Tuning a minibinder against a Flavobacteriaceae rhodanese domain

The target is a rhodanese domain-containing protein from Flavobacteriaceae, and the binder is a 66-residue minibinder with two helices.

Target sequence: MKPIYLGVFLVLLMSCSTFYQDHVTLLEAPEFQKQISESDALQLIDVRTLKEFKEGAITGAVNMNLNDDDFQKQLATLDKEKPVYVYCRTGIRSKDATIIMAENGFEEIYELSGGYRSYKKD

Starting binder: EEEEEEEEEEEELDIILIIVRIIVEIIVIILKLLGFSPETIRKIGFKVLMYLRKKFIKIYRKLKNQ

Co-folded model of the target and the binder:
Amino acid sequence: MKPIYLGVFLVLLMSCSTFYQDHVTLLEAPEFQKQISESDALQLIDVRTLKEFKEGAITGAVNMNLNDDDFQKQLATLDKEKPVYVYCRTGIRSKDATIIMAENGFEEIYELSGGYRSYKKD
Amino acid sequence: EEEEEEEEEEEELDIILIIVRIIVEIIVIILKLLGFSPETIRKIGFKVLMYLRKKFIKIYRKLKNQ
Repeated sequence: MKPIYLGVFLVLLMSCSTFYQDHVTLLEAPEFQKQISESDALQLIDVRTLKEFKEGAITGAVNMNLNDDDFQKQLATLDKEKPVYVYCRTGIRSKDATIIMAENGFEEIYELSGGYRSYKKD
Repeated sequence: EEEEEEEEEEEELDIILIIVRIIVEIIVIILKLLGFSPETIRKIGFKVLMYLRKKFIKIYRKLKNQ
């Protein structure tokens, strides 16, 4: 009985985060790289700190630190009708960024799985 | 030294974001069990996420600067 309740609770927790998935596609590094290289009007957003961005970033990225107070205001400079590609260091910050982007009217959001760390390996 | 301290703060901020996300997911599960519509759940979940994220980061930065 008790192991069943724990298993049900864990399954419910694992099924969370579904309320924003319709607009977000999680891409592995090779596909992420392919898509950004093929984009004519690339919107590639690095949500890491300025320090991290200066130490190394994906070519063509624009830095918009997720933890800055004006992050949502900075999104207004982007075209919400075009794809946006977002990454952070490991995927933790970019997950929150995708939620904020979806709520702000972006309909096509691509997230880099494993962040810059996974991209840099390739 | 300053670079190492900033990296540790970024990692601690990441942990805070994970904690906030877990709290929101628990609230979303409770709202689902109470029978709220998906649209209502989305709106409440986003409001809670934005409130808690800003609040926890602000508190963290105040404590770190003490």

The site on the target includes a charged patch (K51, E52, E55, R89), a helix presenting I92, R93, K95, D96, I99, I100 and E103, a loop around L66 and N67, and the stretch from V11 to Y20. All structures and binding effects here are computed estimates, untested by experiment. Mutations are always in the binder, and each design is built on and compared with the incumbent, the best design so far.

1. Here's the deal with L17S/G45A/I57V/R61Y: it is predicted to bind better. S17 trades leucine's packing against the target's R93 for a hydrogen bond to its D96, and A45 reaches target F19, where glycine made no steady contact. V57 still rests on target N67, while Y61 only grazes target T49. The pose also shifts, so no single mutation can take the credit. All four carry forward.

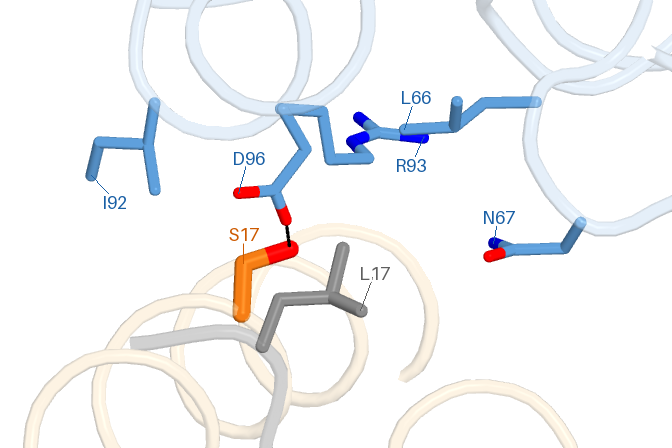
L17S near target L66, N67, I92, R93 and D96, with the old side chain gray, the new one orange and target residues blue. In every panel, a dashed line is a polar contact in that particular model; the discussion ignores those that don't recur across predictions.

2. If you make E10S, predicted binding goes up. The glutamate has a salt bridge to the target's R89, but also sits close to its acidic E52 and E55. Serine gives up the bridge and hydrogen-bonds to E52, so relief from repulsion probably outweighs the lost pairing. This becomes the incumbent.

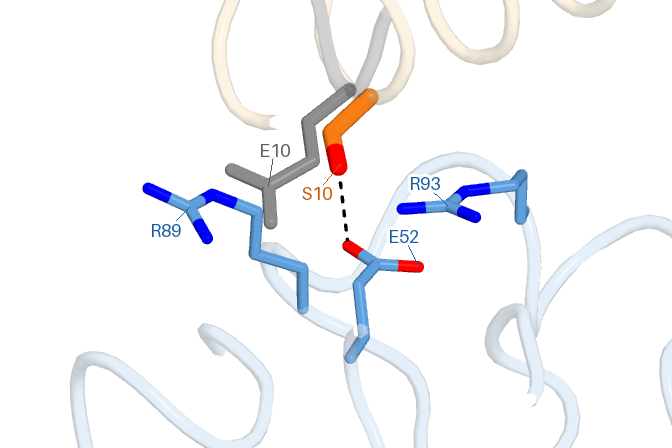
E10S with target E52, R89 and R93.

3. For the E6V variant, the modelled interface binds better. E6 packs against the target's K51 and hydrogen-bonds to the backbone of its E52, but lies near the like charge of E55. Valine nestles against all three, plausibly using the hydrocarbon parts of their side chains without the repulsion. E6V stays in.

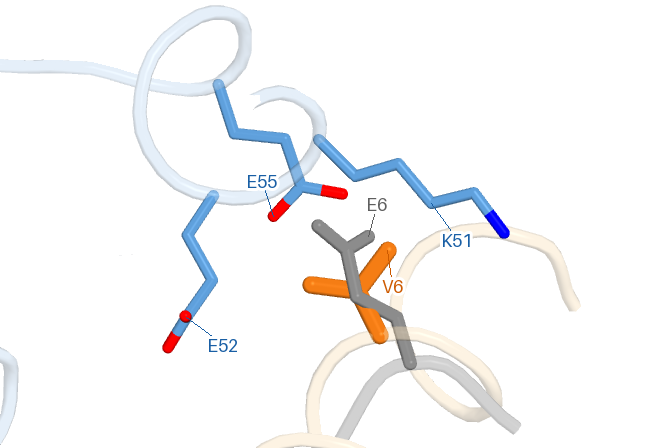
E6V with target K51, E52 and E55.

4. Set against the incumbent, E25D/E39D/R42L/R53L is predicted to be far worse. It has no reliable pose, so only the old contacts can guide us. Binder R42 touches the target's T18, hydrogen-bonds to Y20 and pairs with E103, while binder R53 hydrogen-bonds to target N67 and the L66 backbone. Leucines can't make those polar bonds, a likely cause, though the two acidic swaps may contribute. None is kept.

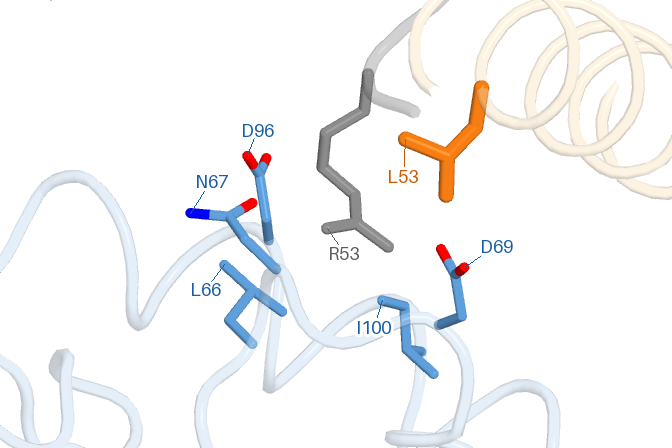
R53L, laid onto the incumbent's pose, with target L66, N67, D69, D96 and I100.

5. E7I/E9L/S10V/R42W appears strongly detrimental to predicted binding. I7 loses the salt bridge to the target's R89, L9 makes no steady contact, and V10 packs against target E52 and R89 in place of serine's hydrogen bond. W42 finds target F19, Q21 and I99, but leaves Y20 and has only a hydrogen bond to E103 where arginine has a salt bridge. The added packing seems not to repay these polar losses, whose shares can't be separated. The incumbent stands.

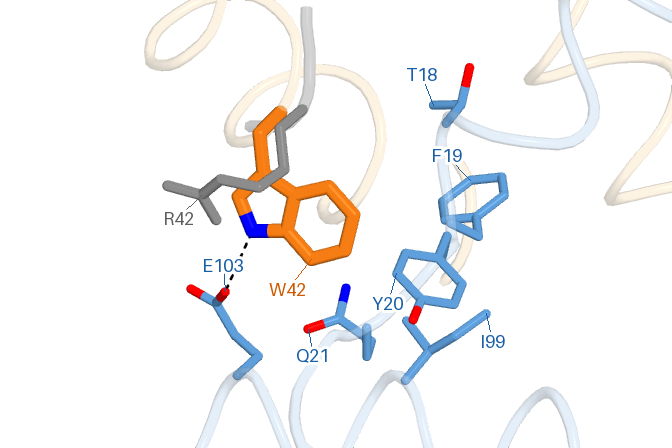
R42W with target T18, F19, Y20, Q21, I99 and E103.

6. Once R21I is in the sequence, expected affinity is far lower. The arginine hydrogen-bonds to the backbone of the target's I92, lies against K95 and forms a salt bridge with D96. The shorter, uncharged isoleucine merely brushes target D96 and I99, and binder R42 also loses its hold on target Y20. This spot apparently needs both reach and polar bonding, so R21 stays.

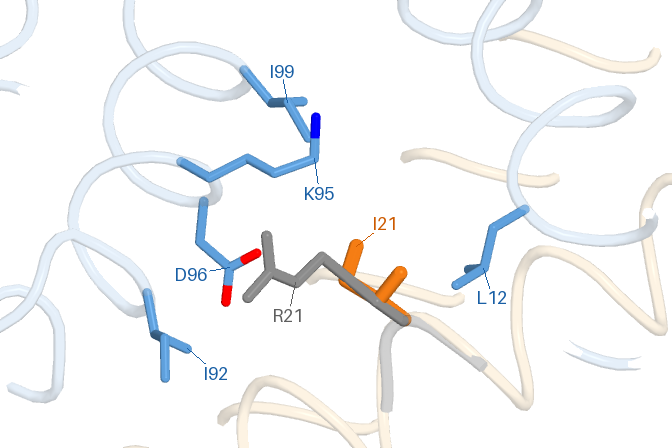
R21I with target L12, I92, K95, D96 and I99.

7. The story with I18N is that it binds worse in the model. Isoleucine packs against the target's I92, a natural hydrophobic match, whereas polar asparagine hardly reaches it. Binder R42 again lets go of target Y20, and new packing farther along the first helix doesn't seem to compensate. I18 stays.

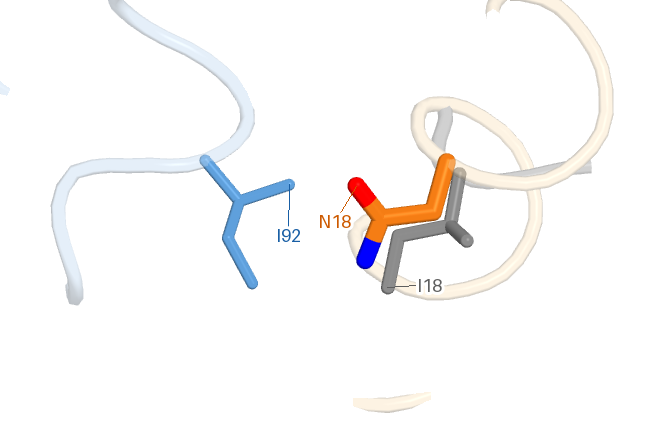
I18N with target I92.

8. If you make E7P/E25L/R42Q/A45V, predicted binding drops a long way. P7 loses the bridge to the target's R89, and proline can also disrupt a helix. Q42 only skims target Q21 and E103, giving up arginine's bonds. L25 and V45 both lean on target F19, but binder F46 slips off target I99. Several of these changes could be responsible, and the set is dropped.

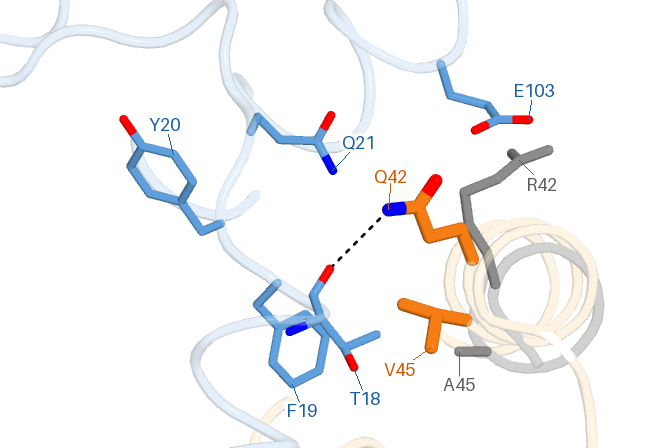
R42Q and A45V with target T18, F19, Y20, Q21 and E103.

9. For the F46R variant, the interface is predicted to bind far worse. Phenylalanine packs against the target's F19, I99, I100 and E103. Arginine keeps I99 and gains a salt bridge to E103, but leaves F19 and I100, while binder R42 loses its own bonds to E103 and Y20. A charge probably suits this largely hydrophobic patch poorly, and it may compete with R42. F46 stays.

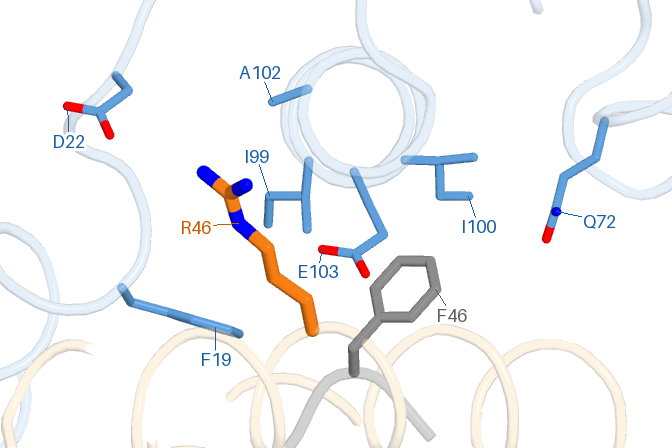
F46R with target F19, D22, Q72, I99, I100, A102 and E103.

10. Compared with the incumbent, E7Q comes out about equivalent in predicted binding. Glutamine still lies against the target's R89, though without the salt bridge. That suggests the charge pairing adds little, and that losing it doesn't by itself explain designs 5 and 8. The incumbent keeps E7.

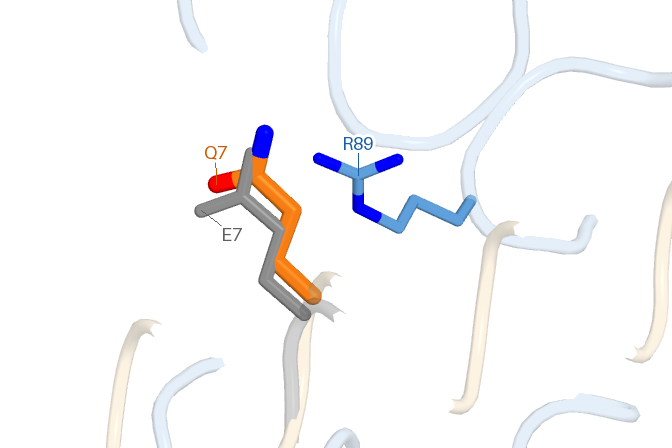
E7Q with target R89.

11. R42M appears detrimental to modelled binding. Methionine is long enough to pack against the target's T18 and F19, but can't replace the hydrogen bond to Y20 or the salt bridge to E103. New hydrogen bonds from binder E25 to target T18 don't make up the difference. This isolates position 42 and suggests that arginine's charged tip matters, so R42 stays.

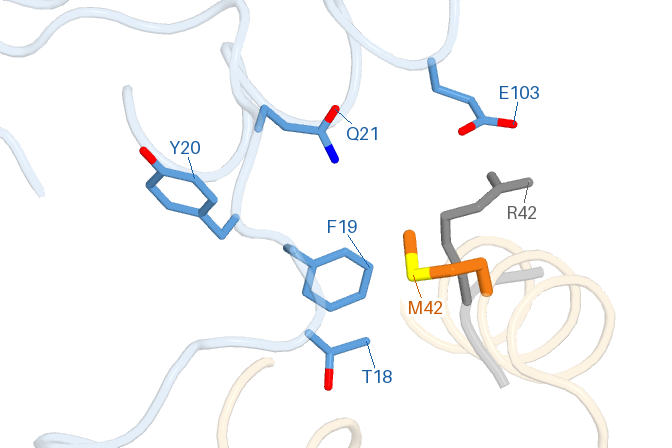
R42M with target T18, F19, Y20, Q21 and E103.

12. Once K32R is in, predicted affinity is essentially unchanged. Lysine just grazes the target's M14, while arginine packs against it and hydrogen-bonds to its backbone and to target S17 and T18. The extra contacts bring no clear gain, perhaps because they compete with water at the interface's edge. K32R isn't adopted.

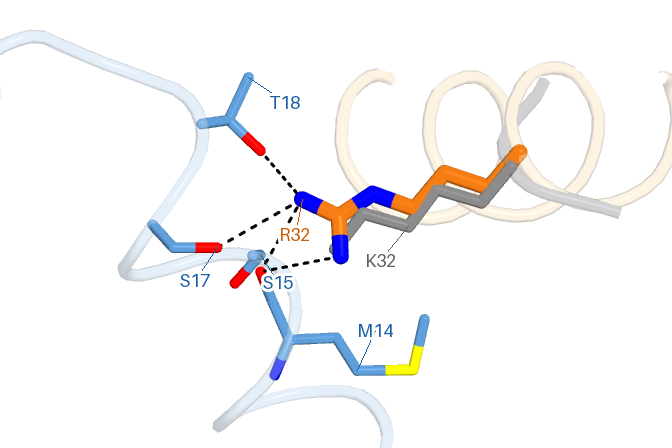
K32R with target M14, S15, S17 and T18.

13. Here's the deal with I29V: it is expected to bind about the same. Isoleucine has only a glancing contact with the target's V11, and the smaller valine has no steady one, so there seems little to lose. I29 remains.

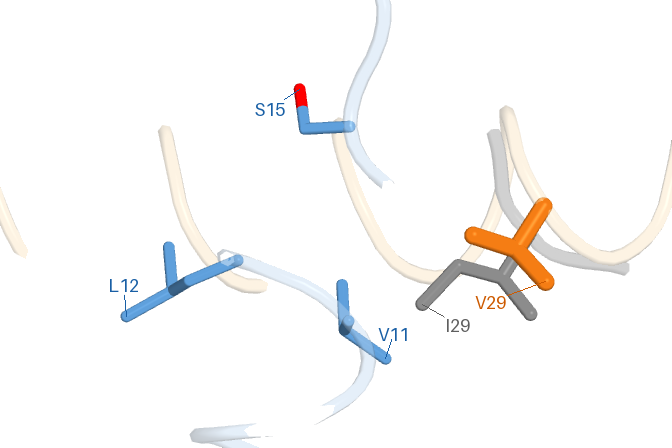
I29V with target V11, L12 and S15.

14. If you make I41H, computed binding goes down. Isoleucine only brushes the target's T18, and histidine makes no lasting contact. So small a change in contacts doesn't explain the drop, though histidine might disturb the binder's own packing. I41 stays.

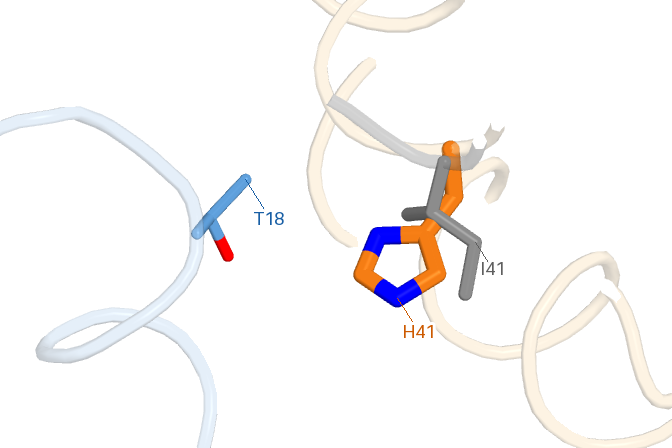
I41H with target T18.

15. For the E1N variant, the predicted interface binds better. Neither residue, at the binder's very tip, touches the target steadily. Binder R53 picks up packing against target D96, but the contacts don't show why a distant mutation should help. E1N joins the incumbent.

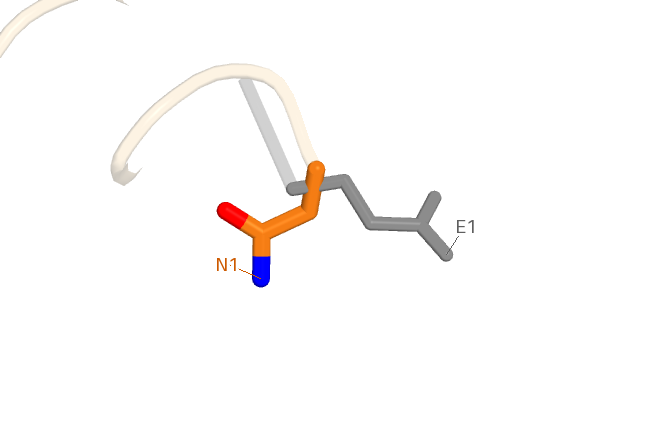
E1N, with no target residue close enough to be drawn.

16. Next to the incumbent, E7D/I41L/F46R/K54E is predicted to be far worse. D7 exchanges the bridge to the target's R89 for a position near its acidic E55, E54 puts another like charge near target D69, and L41 has no steady contact. R46 again leaves target I100 and pairs with E103, as binder R42 loses that bridge. F46R alone is very costly in design 9, so it may explain much of this. None is kept.

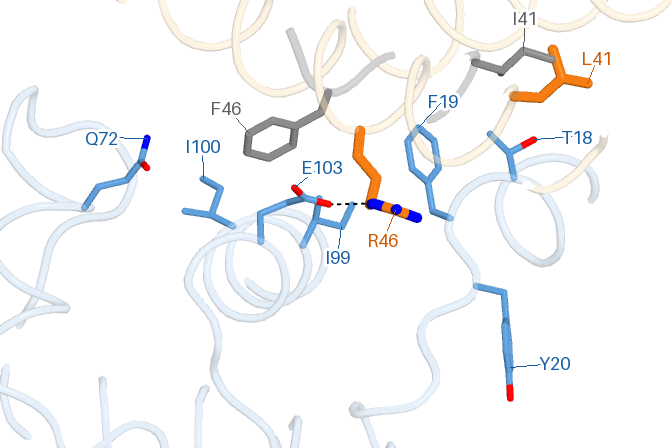
F46R and I41L with target T18, F19, Y20, Q72, I99, I100 and E103.

The overall best is design 15, which carries E1N/E6V/E10S/L17S/G45A/I57V/R61Y. It is predicted to bind far better than the starting binder, with a confidently modelled interface.

Final binder: NEEEEVEEESEELDIISIIVRIIVEIIVIILKLLGFSPETIRKIAFKVLMYLRKKFVKIYYKLKNQ

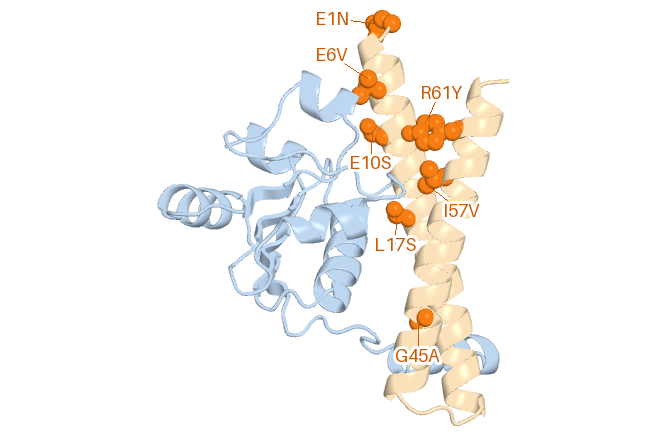
The final complex, with the target pale blue, the binder pale orange and side chains that differ from the start as orange spheres.

So what does this target want? The predictions favor long, positively charged side chains at binder positions 21 and 42, where arginines reach the target's D96 and E103 and add hydrogen bonds. They also favor hydrophobic residues at 18, against target I92, and at 46, where phenylalanine covers target I99 and I100. Facing the target's E52 and E55, small neutral residues do better than glutamate: valine at 6 and a hydrogen-bonding serine at 10.

Binder D14, paired with target R93, and binder R53, bonded to target L66 and N67, also look worth keeping, though neither is tested alone. The same caution applies to the binder's S17 and A45. Positions 7, 29 and 32 tolerate the conservative swaps tried singly.

The predictions argue against crowding acids near the target's acidic patch, replacing arginine 21 or 42 with a hydrophobic residue, and putting polar or charged side chains at 18 or 46. Histidine at 41 is also disfavored, for reasons the interface doesn't reveal.